# A minibinder for a Coprobacillaceae transposase

The target is a transposase family protein from Coprobacillaceae, possibly a single domain of it.

Target sequence: MQEFINMLSPNLEFISMYSNDDCIIFQVQSKIKDPICPYCGKPAQKCHSKYKKSFNDLPMHGKNVVIEIINRKMFCNNPNCSHKTFAETYDFIERSQKKTKRLIRHIIDTSKNMSSISAQNTLRKSGVNVGKSTICSFLKK

Starting binder, 80 residues: GRLEEIKRLFEELVEEFSDDGHFTMTKKEFDKFEKKFSEVNPTPSSEAVKRAFLQLFLEFIGDPEFREFFEERFARAAAQ

Co-folded model of the target and the binder:
């Protein structure tokens, strides 16, 4: 299992999985002991809170795959930083995205060779539910 | 034989961790069954046997027809 999770990021630890007829959920958390504040570049030691975040990943056997991360909000310890807290970030996810980078890449690669309607239908059959406007957005810069 | 022991292992997985179409397994439980698989299917490489178990497990949770064609699917997956 950890080898499979390492394909997303070597900094993730597998916790548990869930599956039903429609989806597979992999629950993970960060291995990083002292995450770096993105605003000042200093490491943080104190956790403010934990909460779940979910991201869609590449489907498996037509099932939707969800990566559920137990995410930490950290206190920034640097008194010179303009921010008191920050949320953990991940290299396999762009900020504000609900899809992994590799899923977005798959959507783009599929959509280059067909109309947006055909792309949406093709992706849906494989377990990727994405709107035509989102596809168009990804194809634009 | 070995095939029957592996088949029994995956039947135990379903019985223990599947309830009314919902499958749930923790890291600890996965590692326990990975070890059981390694004991039944010894190879010169512990990494190769772990990959074989992971591949069979992912087919098991992902493919709704896996149990119907277990012996055929096992032979293909275990050979890799």
């Amino acid at each position: 299992m950890q080898e499979f999770i390492n394909m997303l990021s070597p900094n993730l630890e597998f916790i548990s999985m869930y599956s039903n007829d429609d989806c597979i959920i992999f629950q993970v958390q960060s291995k990083i002991k002292d995450p770096i504040c993105p605003y000042c570049g200093k490491p943080a030691q104190k956790c403010h809170s934990k909460y779940k975040k979910s991201f869609n990943d590449l489907p498996m056997h037509g099932k939707n795959v969800v990566i559920e991360i137990i995410n930490r909000k950290m206190f920034c310890n640097n008194p010179n930083c303009s921010h008191k807290t920050f949320a953990e970030t991940y290299d396999f996810i762009e900020r504000s995205q609900k899809k992994t980078k590799r899923l977005i890449r798959h959507i783009i690669d599929t959509s280059k060779n067909m109309s947006s309607i055909s792309a949406q239908n093709t992706l849906r059959k494989s377990g990727v539910n994405v709107g035509k406007s989102t596809i168009c957005s990804f194809l634009k810069k | 034989g070995r095939l029957e022991e592996i088949k029994r292992l995956f039947e135990e997985l379903v019985e223990e961790f599947s309830d009314d179409g919902h499958f749930t397994m923790t890291k600890k439980e996965f590692d326990k069954f990975e070890k059981k698989f390694s004991e039944v299917n010894p190879t010169p490489s512990s990494e190769a046997v772990k990959r074989a178990f992971l591949q069979l497990f992912l087919e098991f949770i992902g493919d709704p027809e896996f149990r119907e064609f277990f012996e055929e699917r096992f032979a293909r997956a275990a050979a890799q």

The target's site comprises the start of its chain (Met1, Glu3, Phe4), strand residues Phe14 to Asn20, Ile24 and Phe26, and loop residues Asp21, Met60, His61 and Lys63. All structures and outcomes here are computed predictions, and none is measured. Each candidate is compared with the parent, the best design so far.

## The binder's strand and flanking helices

Problem: How does F23L+L58R, in strand 1 and helix 3, fare?

Solution: Predicted affinity is far lower, with no reliable binding pose. In the parent, binder Phe23 rests on target Met17 and Ser19, and binder Leu58 on target Phe4 and Met60. Losing the ring or putting a charge in a nonpolar patch could each be responsible.

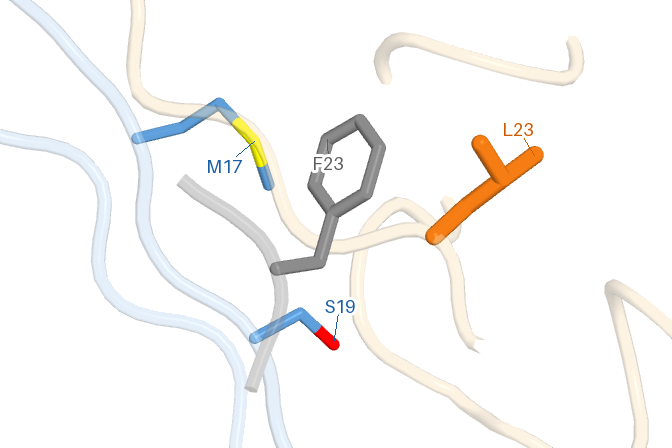
F23L near target Met17 and Ser19, overlaid on the parent's pose, with the old side chain gray, the new one orange and target residues blue. In every panel, a dashed line is a polar contact in that particular model; only those that persist from model to model count as bonds in the text.

Problem: What follows from H22E+F23V, at the entry to strand 1?

Solution: The candidate comes out behind in the prediction. Binder Glu22 keeps histidine's hydrogen bond and packing with target Tyr18. Binder Val23 keeps the backbone bond to target Ser19 but no longer packs against it or Met17, making valine the likelier cause.

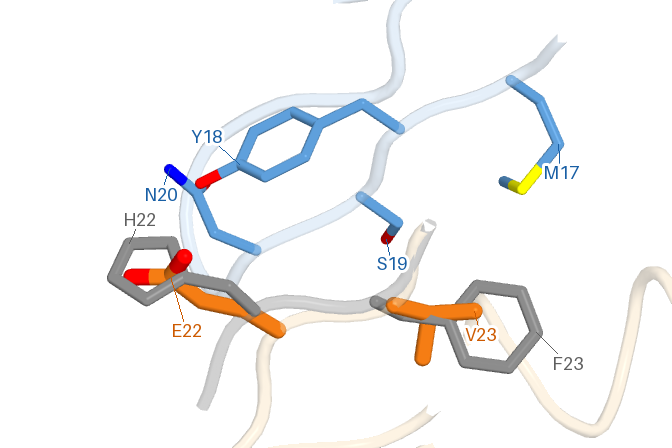
H22E+F23V beside target Met17, Tyr18, Ser19 and Asn20.

Problem: What does K27A+E59L do in helices 2 and 3?

Solution: Predicted affinity is about the same. Binder Ala27 retains lysine's contact with target Phe14 and backbone bond to Ile15, and also packs against Ile15. Binder position 59 only grazes target His61 either way, and binder Arg51 loses touch with target Glu3. The long lysine side chain seems dispensable here.

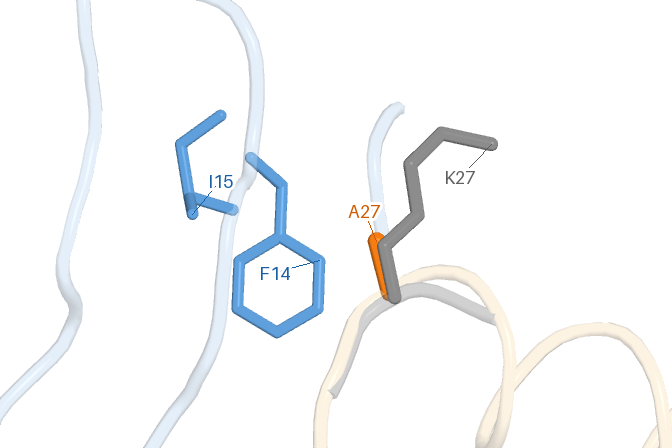
K27A beside target Phe14 and Ile15.

## The end of helix 3

Problem: How does G62A, at the tip of helix 3, compare?

Solution: Predicted affinity is lower. Binder Gly62 only brushes the target, whereas Ala62 hydrogen-bonds to target Lys63 through the backbone. Binder Leu58 and Glu59 gain contacts with target Met17 and His61, but binder Phe23, Arg51 and Phe57 lose theirs with target Ser19, Glu3 and Met1, respectively. The methyl group may shift how the binder sits.

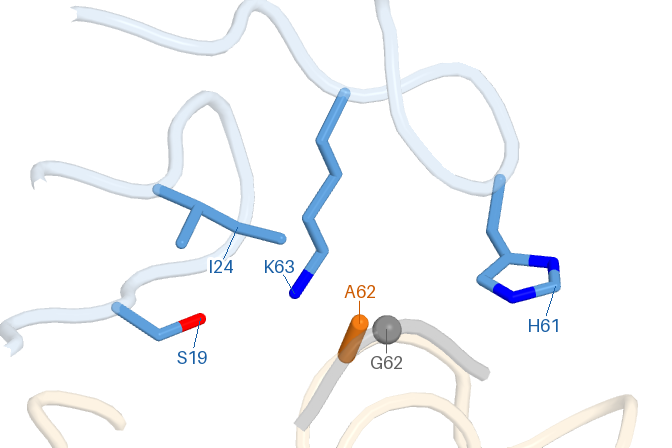
G62A with target Ser19, Ile24, His61 and Lys63.

Problem: What about G62A+D63N, which also alters the following loop?

Solution: This candidate comes out ahead in the prediction and becomes the parent. Binder Ala62 now nestles against target Met60 and His61, and binder Asn63 touches His61 as aspartate did. Binder Leu58 gains target Phe26, and binder Glu59 hydrogen-bonds to target His61.

Since G62A alone falls behind, D63N makes the difference in this pairing, though it is untested by itself. A neutral amide may let the helix end settle more closely.

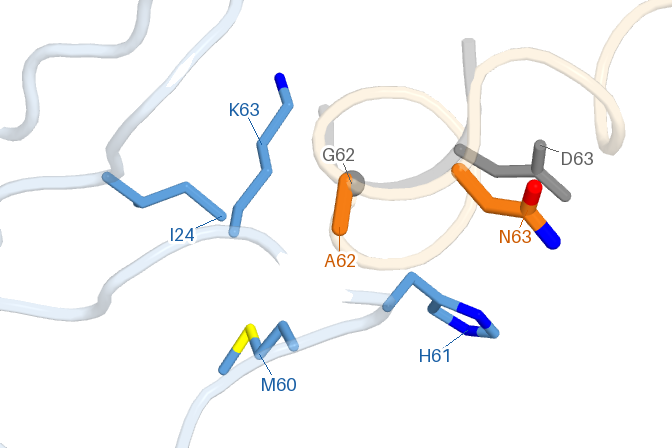
G62A+D63N with target Ile24, Met60, His61 and Lys63.

## The nonpolar face and its rim

Problem: How does F23E+F30N, in strand 1 and helix 2, fare?

Solution: It falls far behind in the prediction, and no dependable pose emerges. The parent's Phe23 and Phe30 cover target Met17 and Met1, respectively. Polar replacements probably suit these greasy methionines poorly, but their separate effects are unknown.

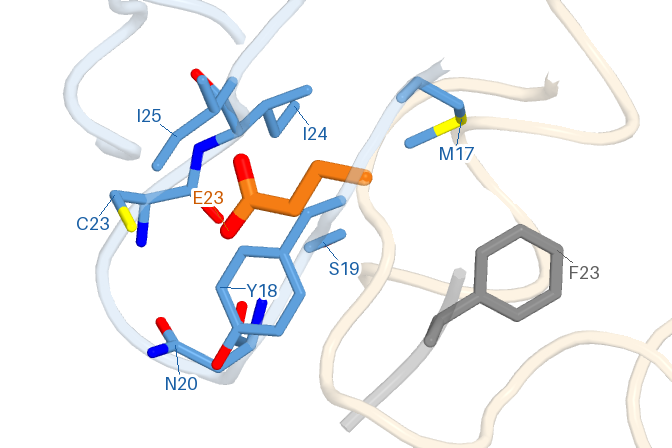
F23E overlaid on the parent's pose, near target Met17 to Asn20 and Cys23 to Ile25.

Problem: What results from F30K+I61A, in helices 2 and 3?

Solution: Predicted affinity is much lower, and the binder's placement is uncertain. Lysine brings a charge where binder Phe30 meets target Met1. Binder Ile61 bonds to target Lys63 through the backbone, which alanine could also do, but its nonpolar bulk is gone. Either edit might undermine the interface or the fold.

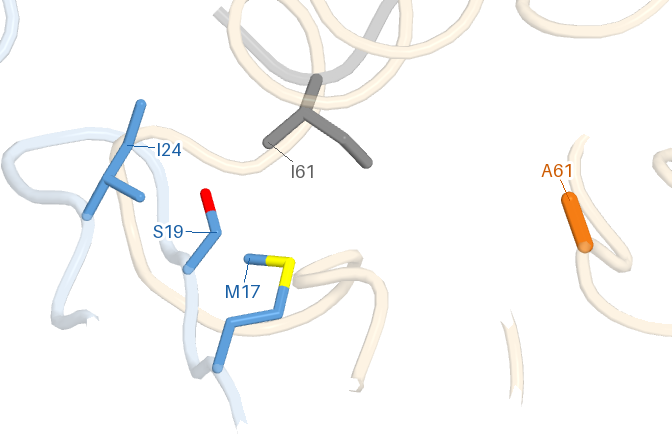
I61A overlaid on the parent's pose, near target Met17, Ser19 and Ile24.

Problem: What does L58Y do within helix 3?

Solution: The candidate comes out far behind in the prediction. Binder Leu58 fits against target Phe4 and Phe26; tyrosine keeps Phe26 and reaches Met1 and Met60, but gives up Phe4. Binder Leu54 also loses target Phe4, binder Arg51 its salt bridge to target Glu3, and binder Glu59 its hydrogen bond to target His61. The larger, polar-tipped ring probably displaces the helix.

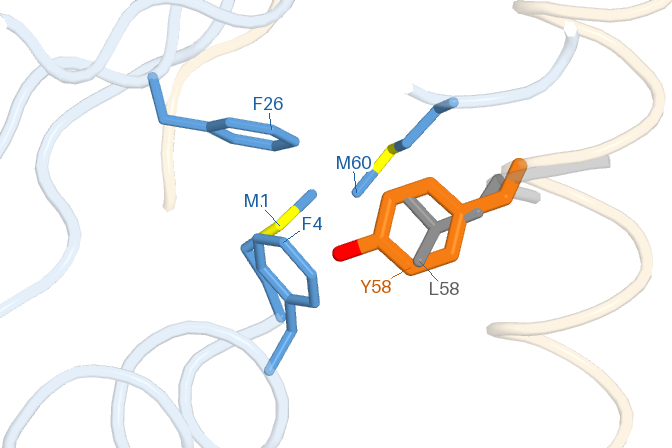
L58Y among target Met1, Phe4, Phe26 and Met60.

Problem: How does K27L+E59M, in helices 2 and 3, compare?

Solution: Predicted affinity is far lower, without a trustworthy pose. Methionine cannot replace binder Glu59's hydrogen bond to target His61, and branched leucine may fit poorly where binder Lys27 meets target Phe14. K27A+E59L is tolerated in the starting design, but that design lacks the Glu59 bond. Neither edit can be singled out.

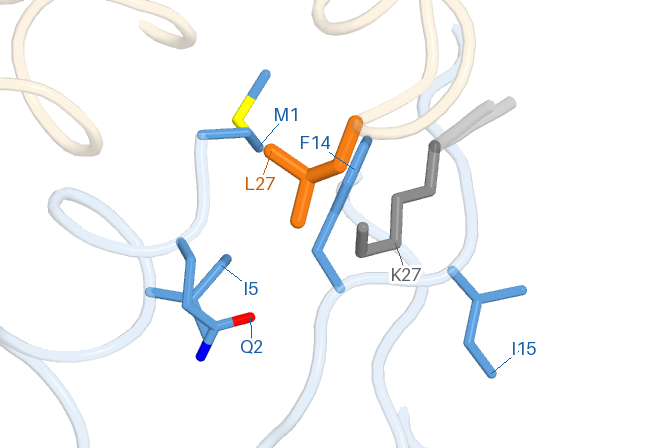
K27L overlaid on the parent's pose, near target Met1, Gln2, Ile5, Phe14 and Ile15.

Problem: What follows from T26W+E59Q, in strand 1 and helix 3?

Solution: The prediction puts it far behind and finds no convincing pose. Binder Thr26 only skims target Phe14, Ile15 and Ser16, so tryptophan may be too large for the strand's end. Glutamine removes binder Glu59's charge beside target His61, although it can still hydrogen-bond. The two effects cannot be separated.

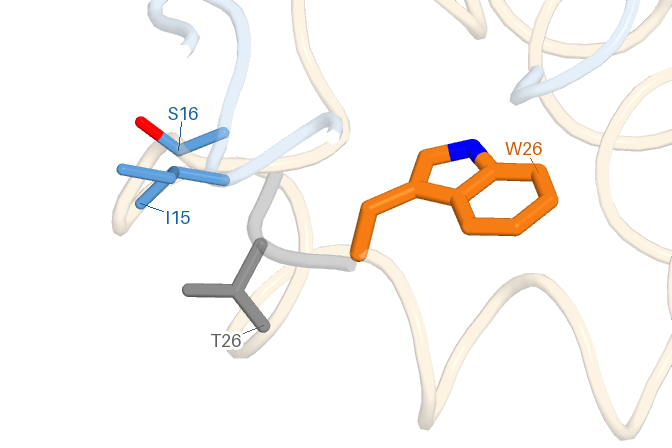
T26W overlaid on the parent's pose, near target Ile15 and Ser16.

Problem: What does R51K, in helix 3, do?

Solution: Predicted affinity is essentially unchanged, so the parent stays. Binder Arg51 forms a salt bridge with target Glu3, while lysine makes no lasting contact. The bridge apparently adds little, as is common for charge pairs exposed to water.

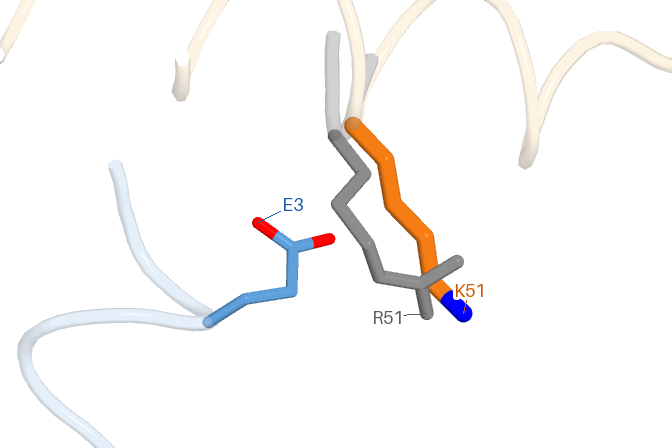
R51K with target Glu3.

Problem: How does F30Y, in helix 2, fare?

Solution: Predicted affinity is higher, and this candidate becomes the parent. Binder Tyr30 preserves phenylalanine's packing on target Met1 and adds a hydrogen bond to that residue's backbone. The gain plausibly comes from supplying a hydroxyl while keeping the ring, which the earlier asparagine and lysine both lack.

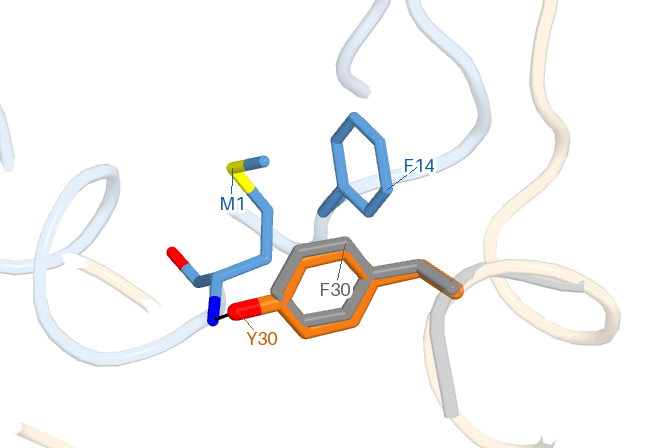
F30Y beside target Met1 and Phe14.

## Strand 1 and the outlying positions

Problem: What results from L3A+F23V, in helix 1 and strand 1?

Solution: It comes out behind in the prediction. Binder position 3 has no stable target contact either way. Binder Val23 keeps the backbone bond to target Ser19 but loses Met17. Binder His22 gains target Asn20, while binder Arg67 approaches the likewise positive target Lys63. Lost packing is a plausible cause, though L3A might also loosen the fold.

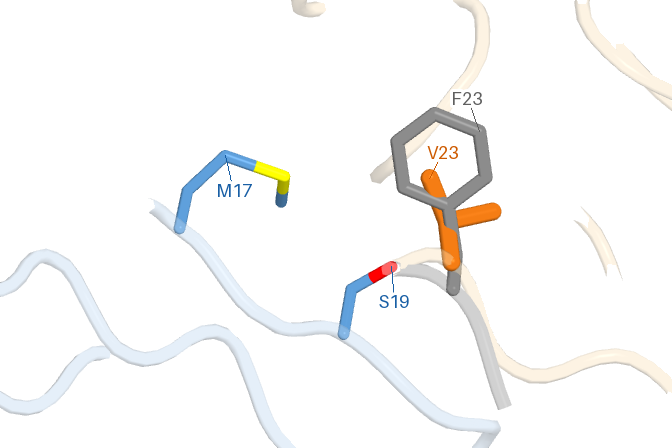
F23V near target Met17 and Ser19.

Problem: How does I6V+K35A, in helices 1 and 2, compare?

Solution: The prediction has it about level with the parent. Neither binder position engages the target steadily before or after, which probably explains why shortening both matters little.

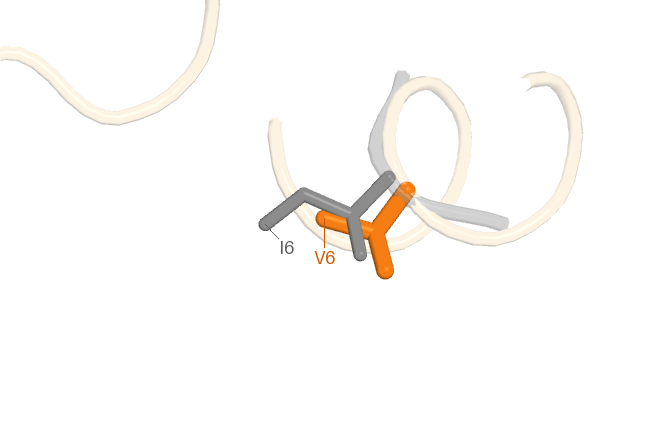
I6V, with no target residue near enough to draw.

Problem: What does F23V do by itself?

Solution: Predicted affinity is lower. Again the backbone bond to target Ser19 survives and packing on Met17 disappears. New contacts from binder His22 to target Asn20, and from binder Ile61 to target Ser19 and Phe26, do not compensate. Valine appears too short to cover Met17, which could also explain both earlier candidates carrying it.

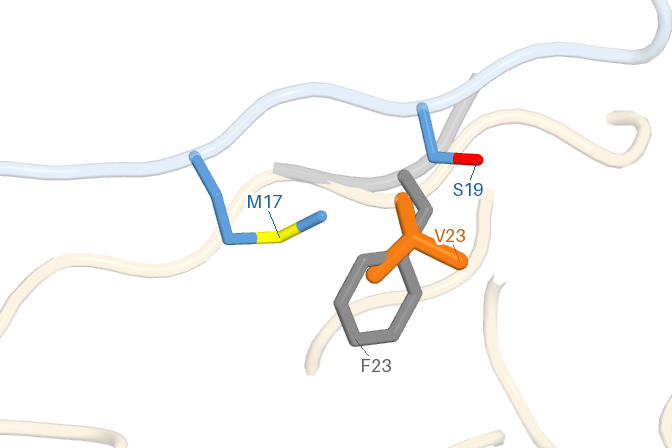
F23V alone, with target Met17 and Ser19.

Problem: What follows from T26I, at the end of strand 1?

Solution: The candidate lands far behind in the prediction, with no reliable pose. Binder Thr26's faint contacts with target Phe14 to Ser16 do not explain this. Isoleucine and the earlier tryptophan are both larger and lack the hydroxyl, so threonine may be needed to fit here or to cap the start of helix 2.

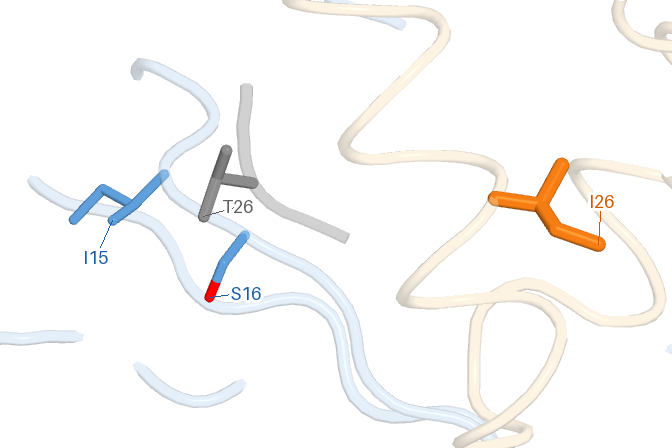
T26I overlaid on the parent's pose, near target Ile15 and Ser16.

Problem: How does T24S+Q55I, in strand 1 and helix 3, fare?

Solution: Predicted affinity is much the same. Binder Ser24 leans on target Tyr18, which threonine only grazes, and binder position 55 stays clear of the target. Binder Ile61 gains target Phe26, while binder Arg67 nears the like charge of target Lys63. These shifts may be minor or may cancel.

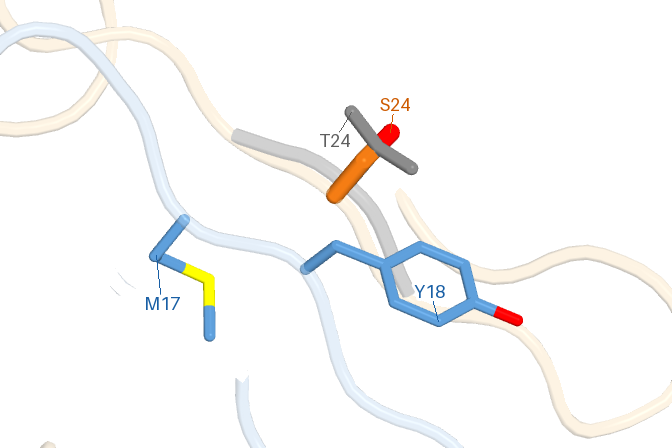
T24S beside target Met17 and Tyr18.

Problem: What does P44L, in a loop, do?

Solution: It comes out roughly even in the prediction. Neither proline nor leucine holds a target contact. Binder Arg51 loses its salt bridge to target Glu3, again at little apparent cost.

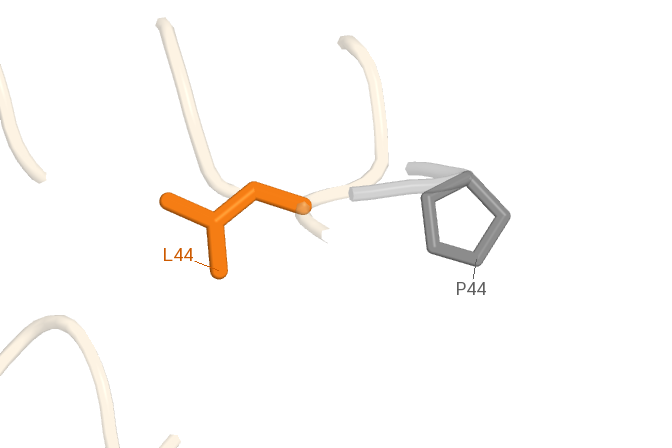
P44L, with the parent overlaid on the new pose and no target residue near enough to draw.

## The interface as a whole

The best design carries F30Y+G62A+D63N. Its predicted affinity is higher than the starting design's, and its interface is modelled with confidence.

Final sequence: GRLEEIKRLFEELVEEFSDDGHFTMTKKEYDKFEKKFSEVNPTPSSEAVKRAFLQLFLEFIANPEFREFFEERFARAAAQ

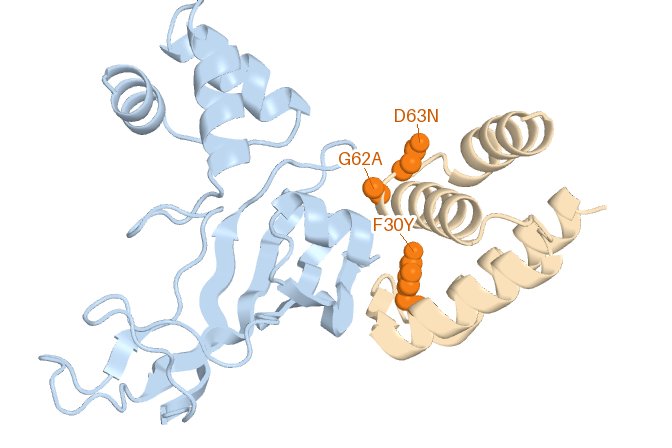
The final complex, with the target pale blue, the binder pale orange and side chains that differ from the start as orange spheres.

The predictions favor a binder that pairs a strand with the target's and covers the neighboring nonpolar surface. Binder Phe23, Met25 and Lys27 make backbone bonds to target Ser19, Met17 and Ile15, respectively, while binder His22 holds target Tyr18. Binder Leu54, Phe57, Leu58 and Ile61 spread over target Met1, Phe4, Met17, Ile24 and Phe26.

Among the binder side chains tried, the predictions prefer phenylalanine at 23, threonine at 26, leucine at 58, and tyrosine at 30 for its ring and hydroxyl. At the target's Met60 and His61 loop, they favor binder Ala62 together with neutral Asn63, with Glu59 supplying a hydrogen bond. The salt bridge to target Glu3 appears optional.

The binder edits to avoid, by these predictions, are valine at 23, tyrosine at 58, larger nonpolar residues at 26, and Ala62 with Asp63 left in place. Charges at 23, 30 or 58 and a shortened side chain at 61 also look unfavorable, although they are tested only alongside other edits.